Mutating a minibinder against a bacterial DUF3368 domain-containing protein

Target sequence: MTEPVVINASPLILLSRGDHLGLLQAFASEVWVPTPVAREIRQRGPTDITARALSTTDWLRVHPELPIPESIARRRLGAGESATLAIALEHRLTAIIDDLAGRRCAEGLGLSLRGTLGIVLAAKRRGLIPAARPILADLIAGGLYLSERVLDEALRRVDE

Starting binder: RRRKTRRERLEEVFDEMEDLFNLALDLYQIFSESGSPEEFEKFLREFIELFRELLREARRIAR

Folding the sequences together gives this model.
């Protein structure tokens, strides 16, 4: 059993919209969703694809929010980012987060981090998917903002 | 289609620089796990060149 990872709202929404939520299980058997992140997703409504995934997916575990350390609070991040980082810091877990300010905070704390793009690239390099390009296309259609130049560079790194 | 303003063009370049930096963070994590320092060094050289290209473009637009 692998240790869990902690996920913020943006990567959870993007992966569920593209029907690629299962990629997370390549990195952990259980994914912790902080209460503020779960709340944000549920506010999208009971018919929202991500809200439904949260209620029907047994390996997505809602985790109580922990107190936010000053090292995180001073960065003035969103509630979901702060909660994700606080749990990851307390338990020494990988944070899955896309927001640059949150990722810089994680780096400054010495935390392991992955973004949505990084999950797809890692899955390709591990041979878990045959190609990254079609998955990234689905994610872009679902709202992942990524310039064509950076997309081309990312795909080059996985021989596509 | 409406022509983009100078500010809009600069914002696009800065957004792209942010995307490139986020890619670098993802690849750093991936390469640190695989233990491939030669592969990361090659990426880093290409990243620096892409970043320089974006910086030159921003300066040209701002001129």
């Amino acid at each position: 059993m692998t240790e869990p990872v902690v996920i913020n709202a943006s990567p959870l929404i993007l992966l569920s919209r593209g029907d690629h939520l299962g990629l997370l299980q390549a990195f952990a058997s259980e994914v912790w969703v902080p209460t503020p992140v779960a709340r944000e997703i549920r506010q999208r409504g009971p018919t929202d694809i991500t809200a439904r995934a949260l209620s029907t997916t047994d390996w997505l575990r809602v985790h109580p929010e922990l107190p936010i350390p000053e090292s995180i609070a001073r960065r003035r991040l969103g509630a979901g980012e702060s909660a994700t980082l606080a749990i990851a810091l307390e338990h020494r877990l990988t944070a899955i987060i896309d927001d640059l300010a949150g990722r810089r905070c994680a780096e400054g704390l010495g935390l392991s981090l992955r973004g949505t793009l990084g999950i797809v690239l890692a899955a390709k390099r591990r041979g878990l998917i045959p190609a990254a390009r079609p998955i990234l296309a689905d994610l872009i259609a679902g709202g992942l903002y990524l310039s064509e130049r950076v997309l081309d560079e990312a795909l080059r790194r996985v021989d596509e | 289609r409406r022509r983009k303003t100078r500010r809009e063009r600069l914002e696009e370049v800065f957004d792209e620089m942010e995307d490139l930096f986020n890619l670098a963070l993802d690849l750093y994590q991936i390469f640190s796990e695989s233990g491939s320092p030669e592969e990361f060094e090659k990426f880093l050289r290409e990243f620096i060149e892409l970043f320089r290209e974006l910086l030159r473009e921003a300066r040209r637009i701002a001129r």

All structures and binding effects here are computed estimates, with no experimental test behind them.

1. The binder takes asparagine in place of Asp26, histidine in place of Leu27 and methionine in place of Lys42. On the target, Asp26 salt-bridges Arg103 and hydrogen-bonds to the Gly115 and Gly118 backbone, while Leu27 rests against Arg157 and Lys42 grazes it. In this model, the mutations appear to leave the binder far worse at binding, so the starting design remains the running best. No reliable pose emerges to show why.

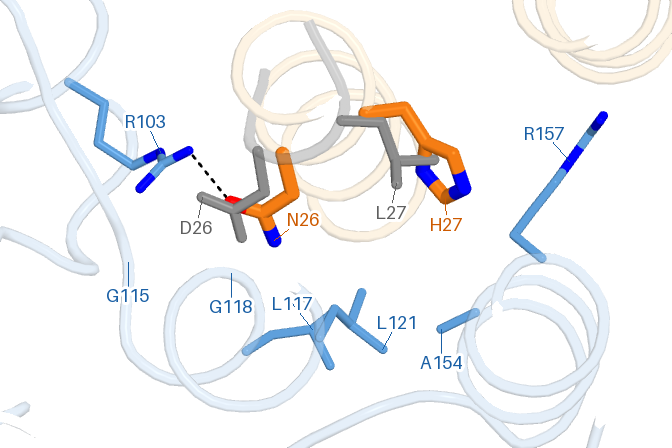
Asparagine in place of Asp26 and histidine in place of Leu27, with old side chains gray, new ones orange and target residues, including Arg103 and Arg157, blue. Each close-up shows one of several predicted models, with close polar atoms joined by dashes; the text counts only contacts that most of the models share.

2. Aspartate goes in place of Lys42, which grazes target Arg157. This sequence is predicted to bind more tightly and becomes the running best. Asp42 hardly reaches Arg157 either, so the benefit may come from replacing a positive charge with a negative one near an arginine.

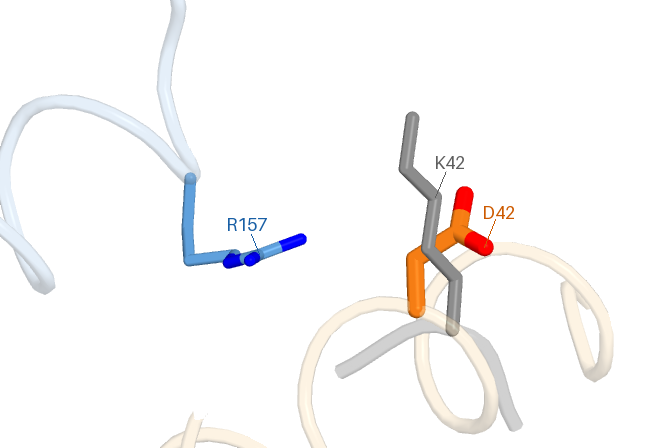
Aspartate in place of Lys42, with target Arg157.

3. Methionine goes in place of both Leu25 and Ile30, and serine in place of Glu46. Leu25 touches target Arg103, Ile30 meets Leu121, Ala122 and Arg125, and Glu46 lies against Glu153. Modeled binding improves, and all three carry forward. Met25 adds target Leu100, Met30 adds Val158, and Ser46 hydrogen-bonds to Arg157. Broader packing and relief of the repulsion between glutamates could each contribute.

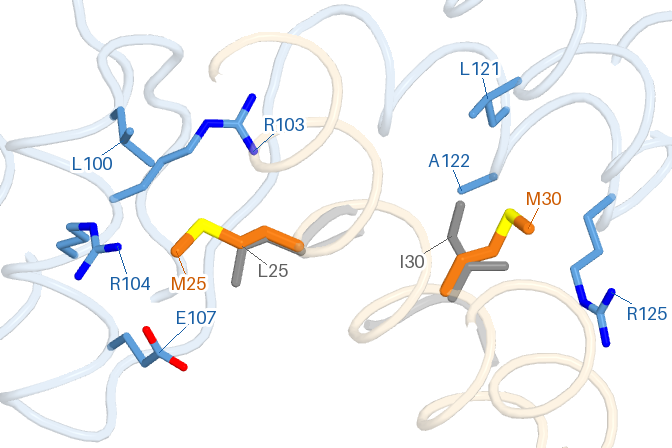
Methionine in place of Leu25 and Ile30, with target Leu100, Arg103, Leu121 and Arg125.

4. Methionine goes in place of both Leu20, which skims target Val150, and Leu27, which leans on Arg157. Predicted target engagement falls sharply, and both leucines stay. Met27 adds target Leu121, but binder Phe31 loses Arg157. Possibly the leucines support the binder's helices better than flexible methionines do.

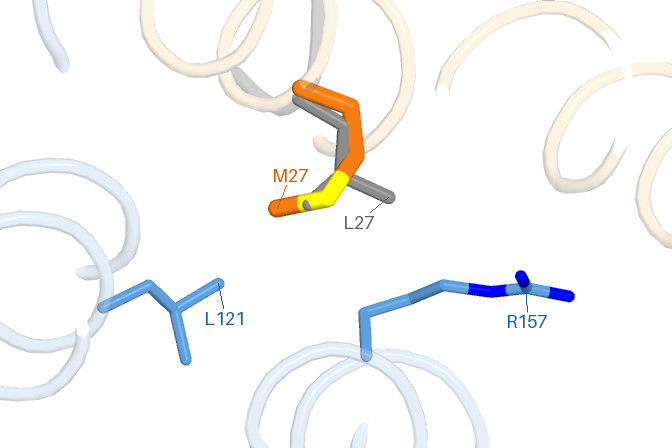
Methionine in place of Leu27, with target Leu121 and Arg157.

5. This variant has methionine in place of Asp19, isoleucine in place of Glu33 and histidine in place of Leu50. Asp19 touches target Val150, Glu33 pairs with Arg114 and Arg126, and Leu50 meets Arg149 and Glu153. It is expected to bind less tightly and is dropped. Met19 spreads onto target Tyr145, Leu146 and Ser147, and His50 hydrogen-bonds to Glu153, but losing Glu33's salt bridges may outweigh these additions.

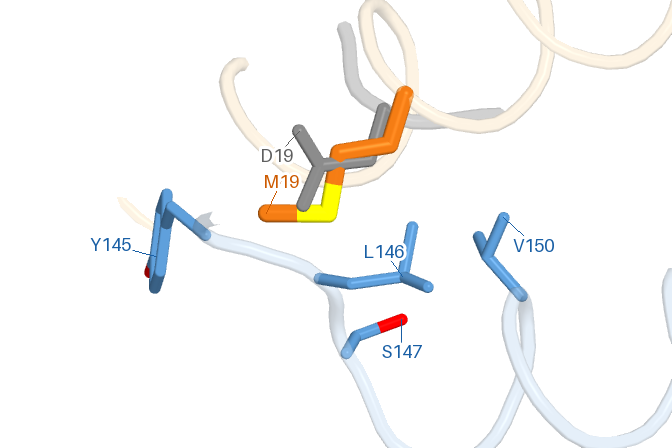
Methionine in place of Asp19, with target Tyr145, Leu146, Ser147 and Val150.

6. Alanine goes in place of Asp19, against target Val150, and lysine in place of Asn22, against Arg103. The predicted outcome is a gain of affinity, making this the running best. Ala19 adds target Tyr145, while Lys22 keeps Arg103, lies along Leu100 and hydrogen-bonds to the Asp98 backbone. Alanine plausibly suits its nonpolar neighbors, and lysine offers longer reach, though neither is tested alone.

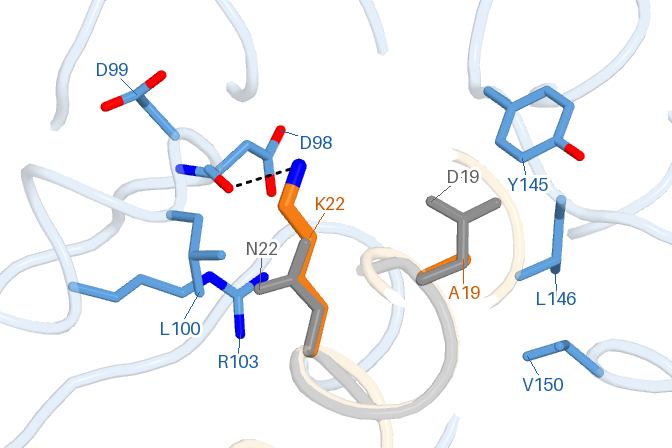
Alanine in place of Asp19 and lysine in place of Asn22, with target Asp98, Leu100, Tyr145 and Val150.

7. Tryptophan goes in place of Glu16, and glutamate in place of both Met25 and Gln29. Glu16 bonds to target Ser147 and Arg149, Met25 covers Leu100 and Arg103, and Gln29 touches Arg114. In this model, the binder appears much worse at binding, and none is kept. Trp16 touches target Arg149 but forfeits the polar bonds, while Glu25 pairs with Arg103 but sits near the like charge of Glu107. Either could be costly.

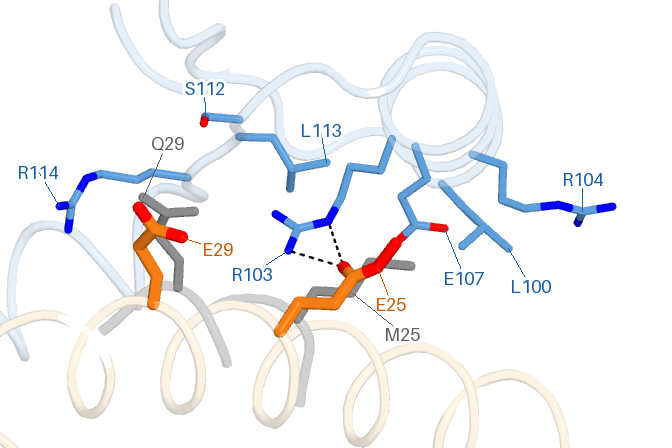
Glutamate in place of Met25 and Gln29, with target Arg103, Glu107 and Arg114.

8. Asparagine goes in place of Arg52, which has no lasting target contact. The sequence is predicted to bind about as tightly, and Arg52 stays. Asn52 makes no lasting contact either, probably because this spot on the second helix lies outside the interface.

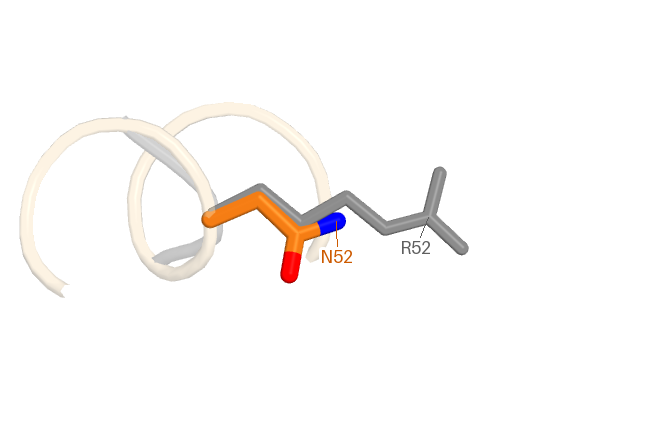
Asparagine in place of Arg52, with no target residue near enough to draw.

9. Histidine goes in place of Leu23, which nestles among target Leu117, Val150, Glu153 and Ala154. Computed binding deteriorates versus the running best, so leucine stays. His23 loses target Glu153, and binder Ala19, Met30 and Phe31 also shed contacts. A polar ring likely fits this mostly hydrophobic patch less well.

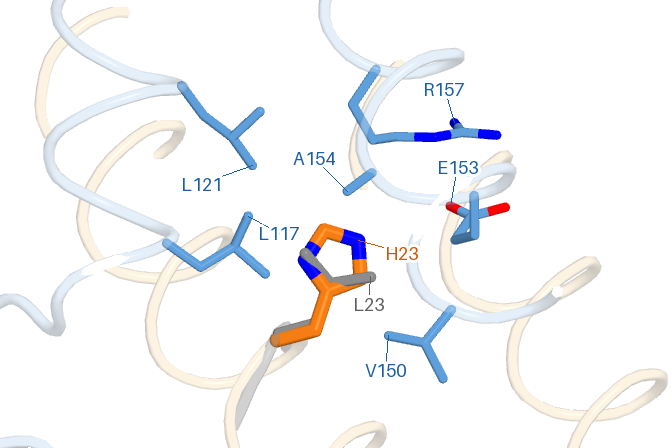
Histidine in place of Leu23, with target Leu117, Val150, Glu153 and Ala154.

10. Asparagine goes in place of Asp26, which bonds to target Arg103, Gly115 and Gly118, and glutamine in place of Met30, which contacts Leu121, Ala122, Arg125 and Val158. Predicted engagement is greatly reduced, and both are dropped. Asn26 trades the salt bridge for a hydrogen bond and loses the bond to Gly118, while Gln30 retains only Ala122. Lost charge and lost hydrophobic packing are both plausible causes.

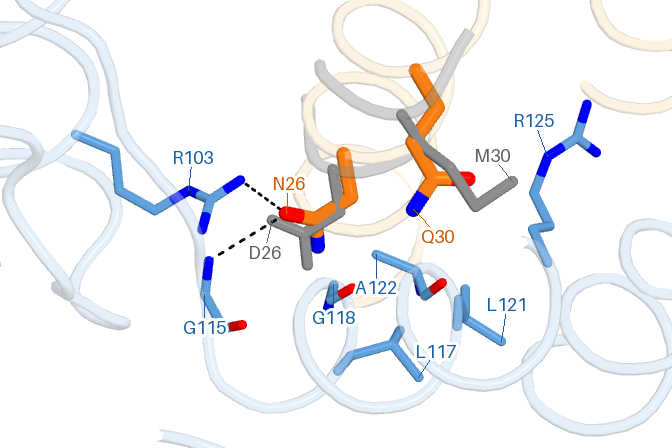
Asparagine in place of Asp26 and glutamine in place of Met30, with target Arg103, Gly118 and Ala122.

11. This variant has alanine in place of Leu20, glutamine in place of Glu33 and threonine in place of Ser46. Leu20 skims target Val150, Glu33 pairs with Arg114 and Arg126, and Ser46 hydrogen-bonds to Arg157. It is expected to bind far less tightly and is set aside. Thr46 preserves its hydrogen bond, but Gln33 manages only a hydrogen bond to Arg114. The missing salt bridges may matter, as may the lost bulk at binder position 20.

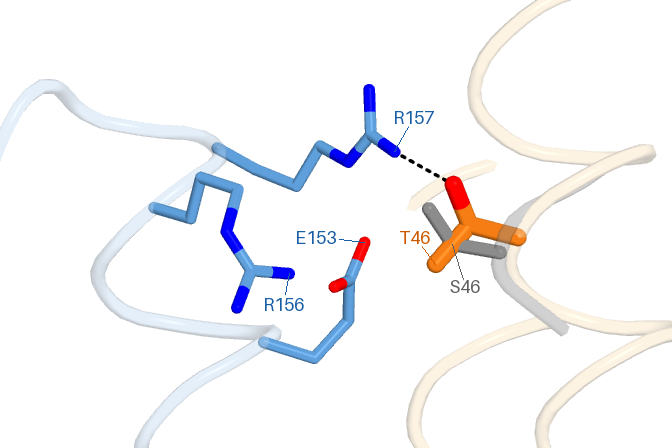
Threonine in place of Ser46, with target Glu153, Arg156 and Arg157.

12. Arginine goes in place of Glu18, which touches target Leu100, and leucine in place of Gly35, a loop residue grazing Arg125. The prediction is a large loss of affinity, so neither carries forward. Arg18 still touches Leu100 and Leu35 has no stable contact, which explains little. Binder Met30, Phe31 and Phe43 lose some packing, perhaps because the altered loop or added positive charge shifts the binder.

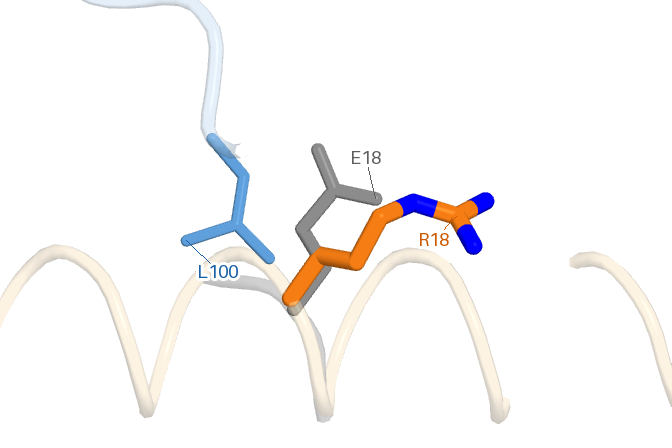
Arginine in place of Glu18, with target Leu100.

13. The second helix takes threonine in place of Ser46, proline in place of Leu54 and tyrosine in place of Glu57. Ser46 bonds to target Arg157, while Leu54 lies against Arg149 and Glu57 salt-bridges it. In this model, binding appears far worse, and the running best stands. Thr46 holds Arg157, but Pro54 scarcely reaches Arg149 and Tyr57 lets go. Besides this likely cost, proline may distort the helix.

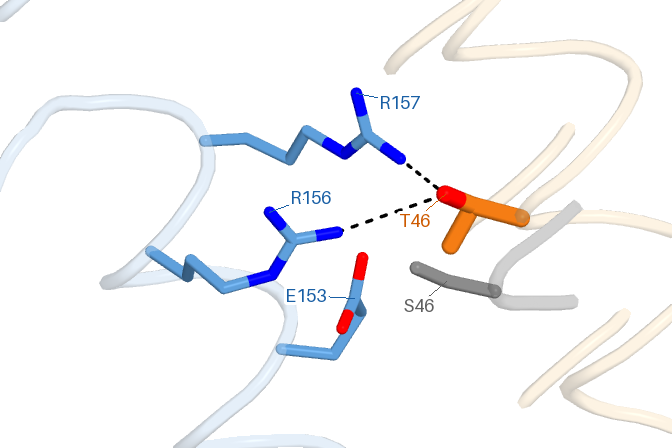
Threonine in place of Ser46, with target Glu153, Arg156 and Arg157.

14. Tryptophan goes in place of Gln29, which rests on target Arg114. The sequence is predicted to bind with roughly unchanged tightness, so glutamine stays. Trp29 settles on target Ser112 and Leu113 instead, apparently an even trade.

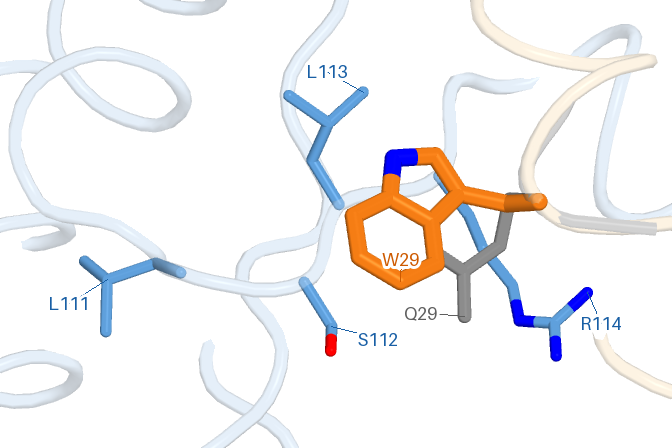
Tryptophan in place of Gln29, with target Ser112, Leu113 and Arg114.

15. Glutamine goes in place of Leu54, which lies against target Arg149. Modeled binding deteriorates, and leucine is retained. Gln54 only brushes Arg149, and the binder's first helix loses packing against target Tyr145 and Ser147. Leucine may steady this end of the interface by covering the arginine's hydrocarbon stem.

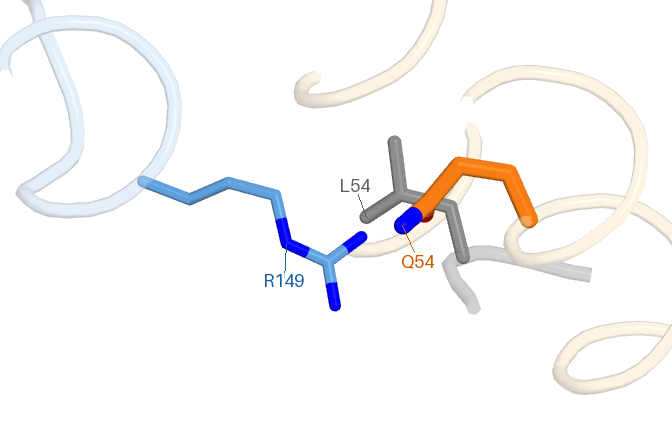
Glutamine in place of Leu54, with target Arg149.

16. Glutamine goes in place of Ser34, which hydrogen-bonds to target Arg125. Predicted engagement is comparable to the running best, which stands. Gln34 has no lasting contact, suggesting that the bond is dispensable, perhaps because binder Glu39 also holds Arg125.

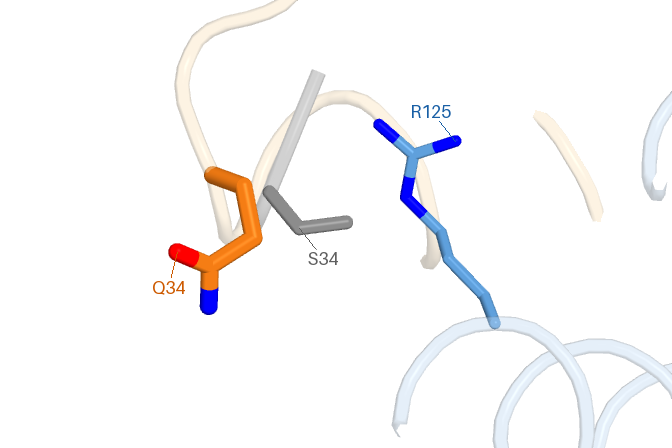
Glutamine in place of Ser34, with target Arg125.

17. Isoleucine goes in place of Met30, which contacts target Leu121, Ala122, Arg125 and Val158, and glutamine in place of Glu53, which salt-bridges Arg149. By prediction, this variant may well bind as tightly as the running best, and it is not adopted. Ile30 gives up only Val158, and Gln53 hydrogen-bonds to Arg149, so both seem to preserve most of the old roles.

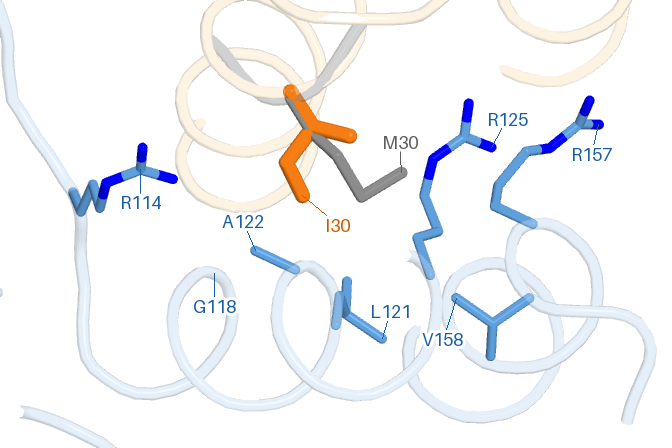
Isoleucine in place of Met30, with target Leu121, Ala122, Arg125 and Val158.

18. Glutamate goes in place of Gly35, which grazes target Arg125, and aspartate in place of Glu39, which salt-bridges it. The predicted outcome is essentially no change in affinity, and neither is kept. Glu35 finds no steady partner, while Asp39 maintains the bridge, so charge may count for more than length there.

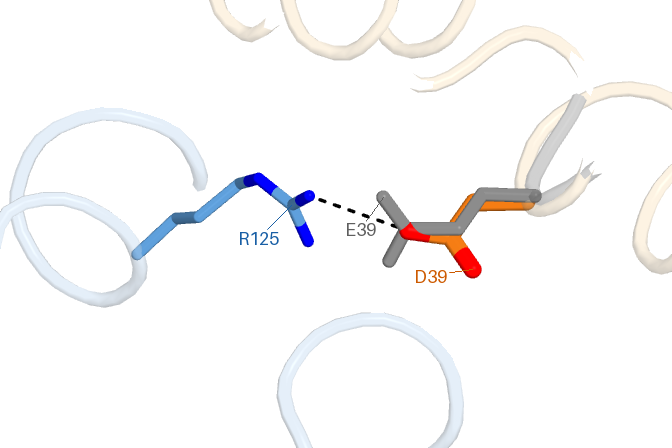
Aspartate in place of Glu39, with target Arg125.

19. Tryptophan goes in place of both Glu12 and Glu57, and glutamine in place of Leu20. Glu12 brushes target Tyr145, Leu20 skims Val150, and Glu57 pairs with Arg149. In this model, the mutations appear to leave binding much weaker, and they are dropped. Gln20 meets Val150, but neither tryptophan makes a lasting contact. Target Arg149 loses its salt bridges to binder positions 16 and 57, a likely contributor.

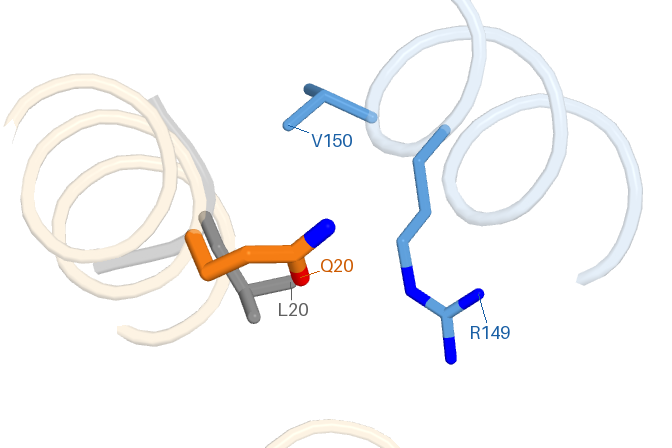
Glutamine in place of Leu20, with target Arg149 and Val150.

The best design overall is variant 6, predicted to bind far better than the start. It carries the new residues Ala19, Lys22, Met25, Met30, Asp42 and Ser46.

Final binder: RRRKTRRERLEEVFDEMEALFKLAMDLYQMFSESGSPEEFEDFLRSFIELFRELLREARRIAR

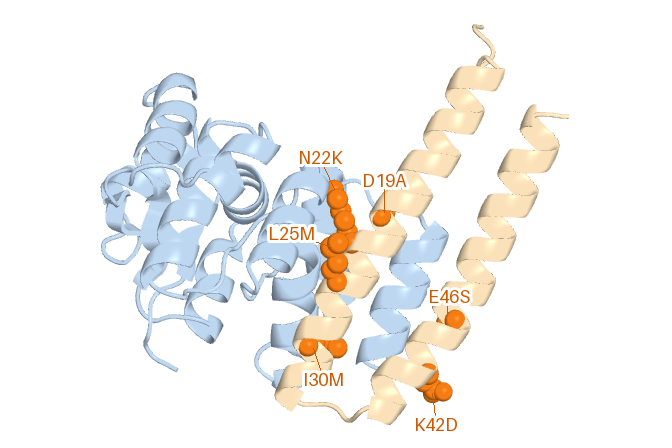
The final complex, with the target pale blue, the binder pale orange and side chains that differ from the start as orange spheres.

The predictions favor a binder that meets this target's arginines with acidic side chains: Asp26 at target Arg103, Glu33 at Arg114 and Arg126, Glu16 and Glu57 at Arg149, either acid at position 39 for Arg125, and Asp42 near Arg157. Only Asp42 is tested alone, so the others rest on contacts and combined mutations.

They also favor nonpolar packing, most clearly from binder Leu23 in the patch around target Leu117, Val150 and Ala154, and from binder Leu54 against Arg149. Methionine or isoleucine suits binder position 30. The binder's Ala19, Lys22, Met25 and Ser46 are favored as parts of combinations, while positions 29, 34 and 52 tolerate the single mutations tried.

The predictions disfavor polar replacements for binder Leu23 or Leu54. With less certainty about the cause, they also disfavor removing the acids at binder positions 16, 26, 33 and 57, replacing Leu20 or Leu27, putting proline in the second helix, and combining Arg18 with Leu35. Extra contacts alone do not ensure better predicted binding, especially when salt bridges are given up in the same variant.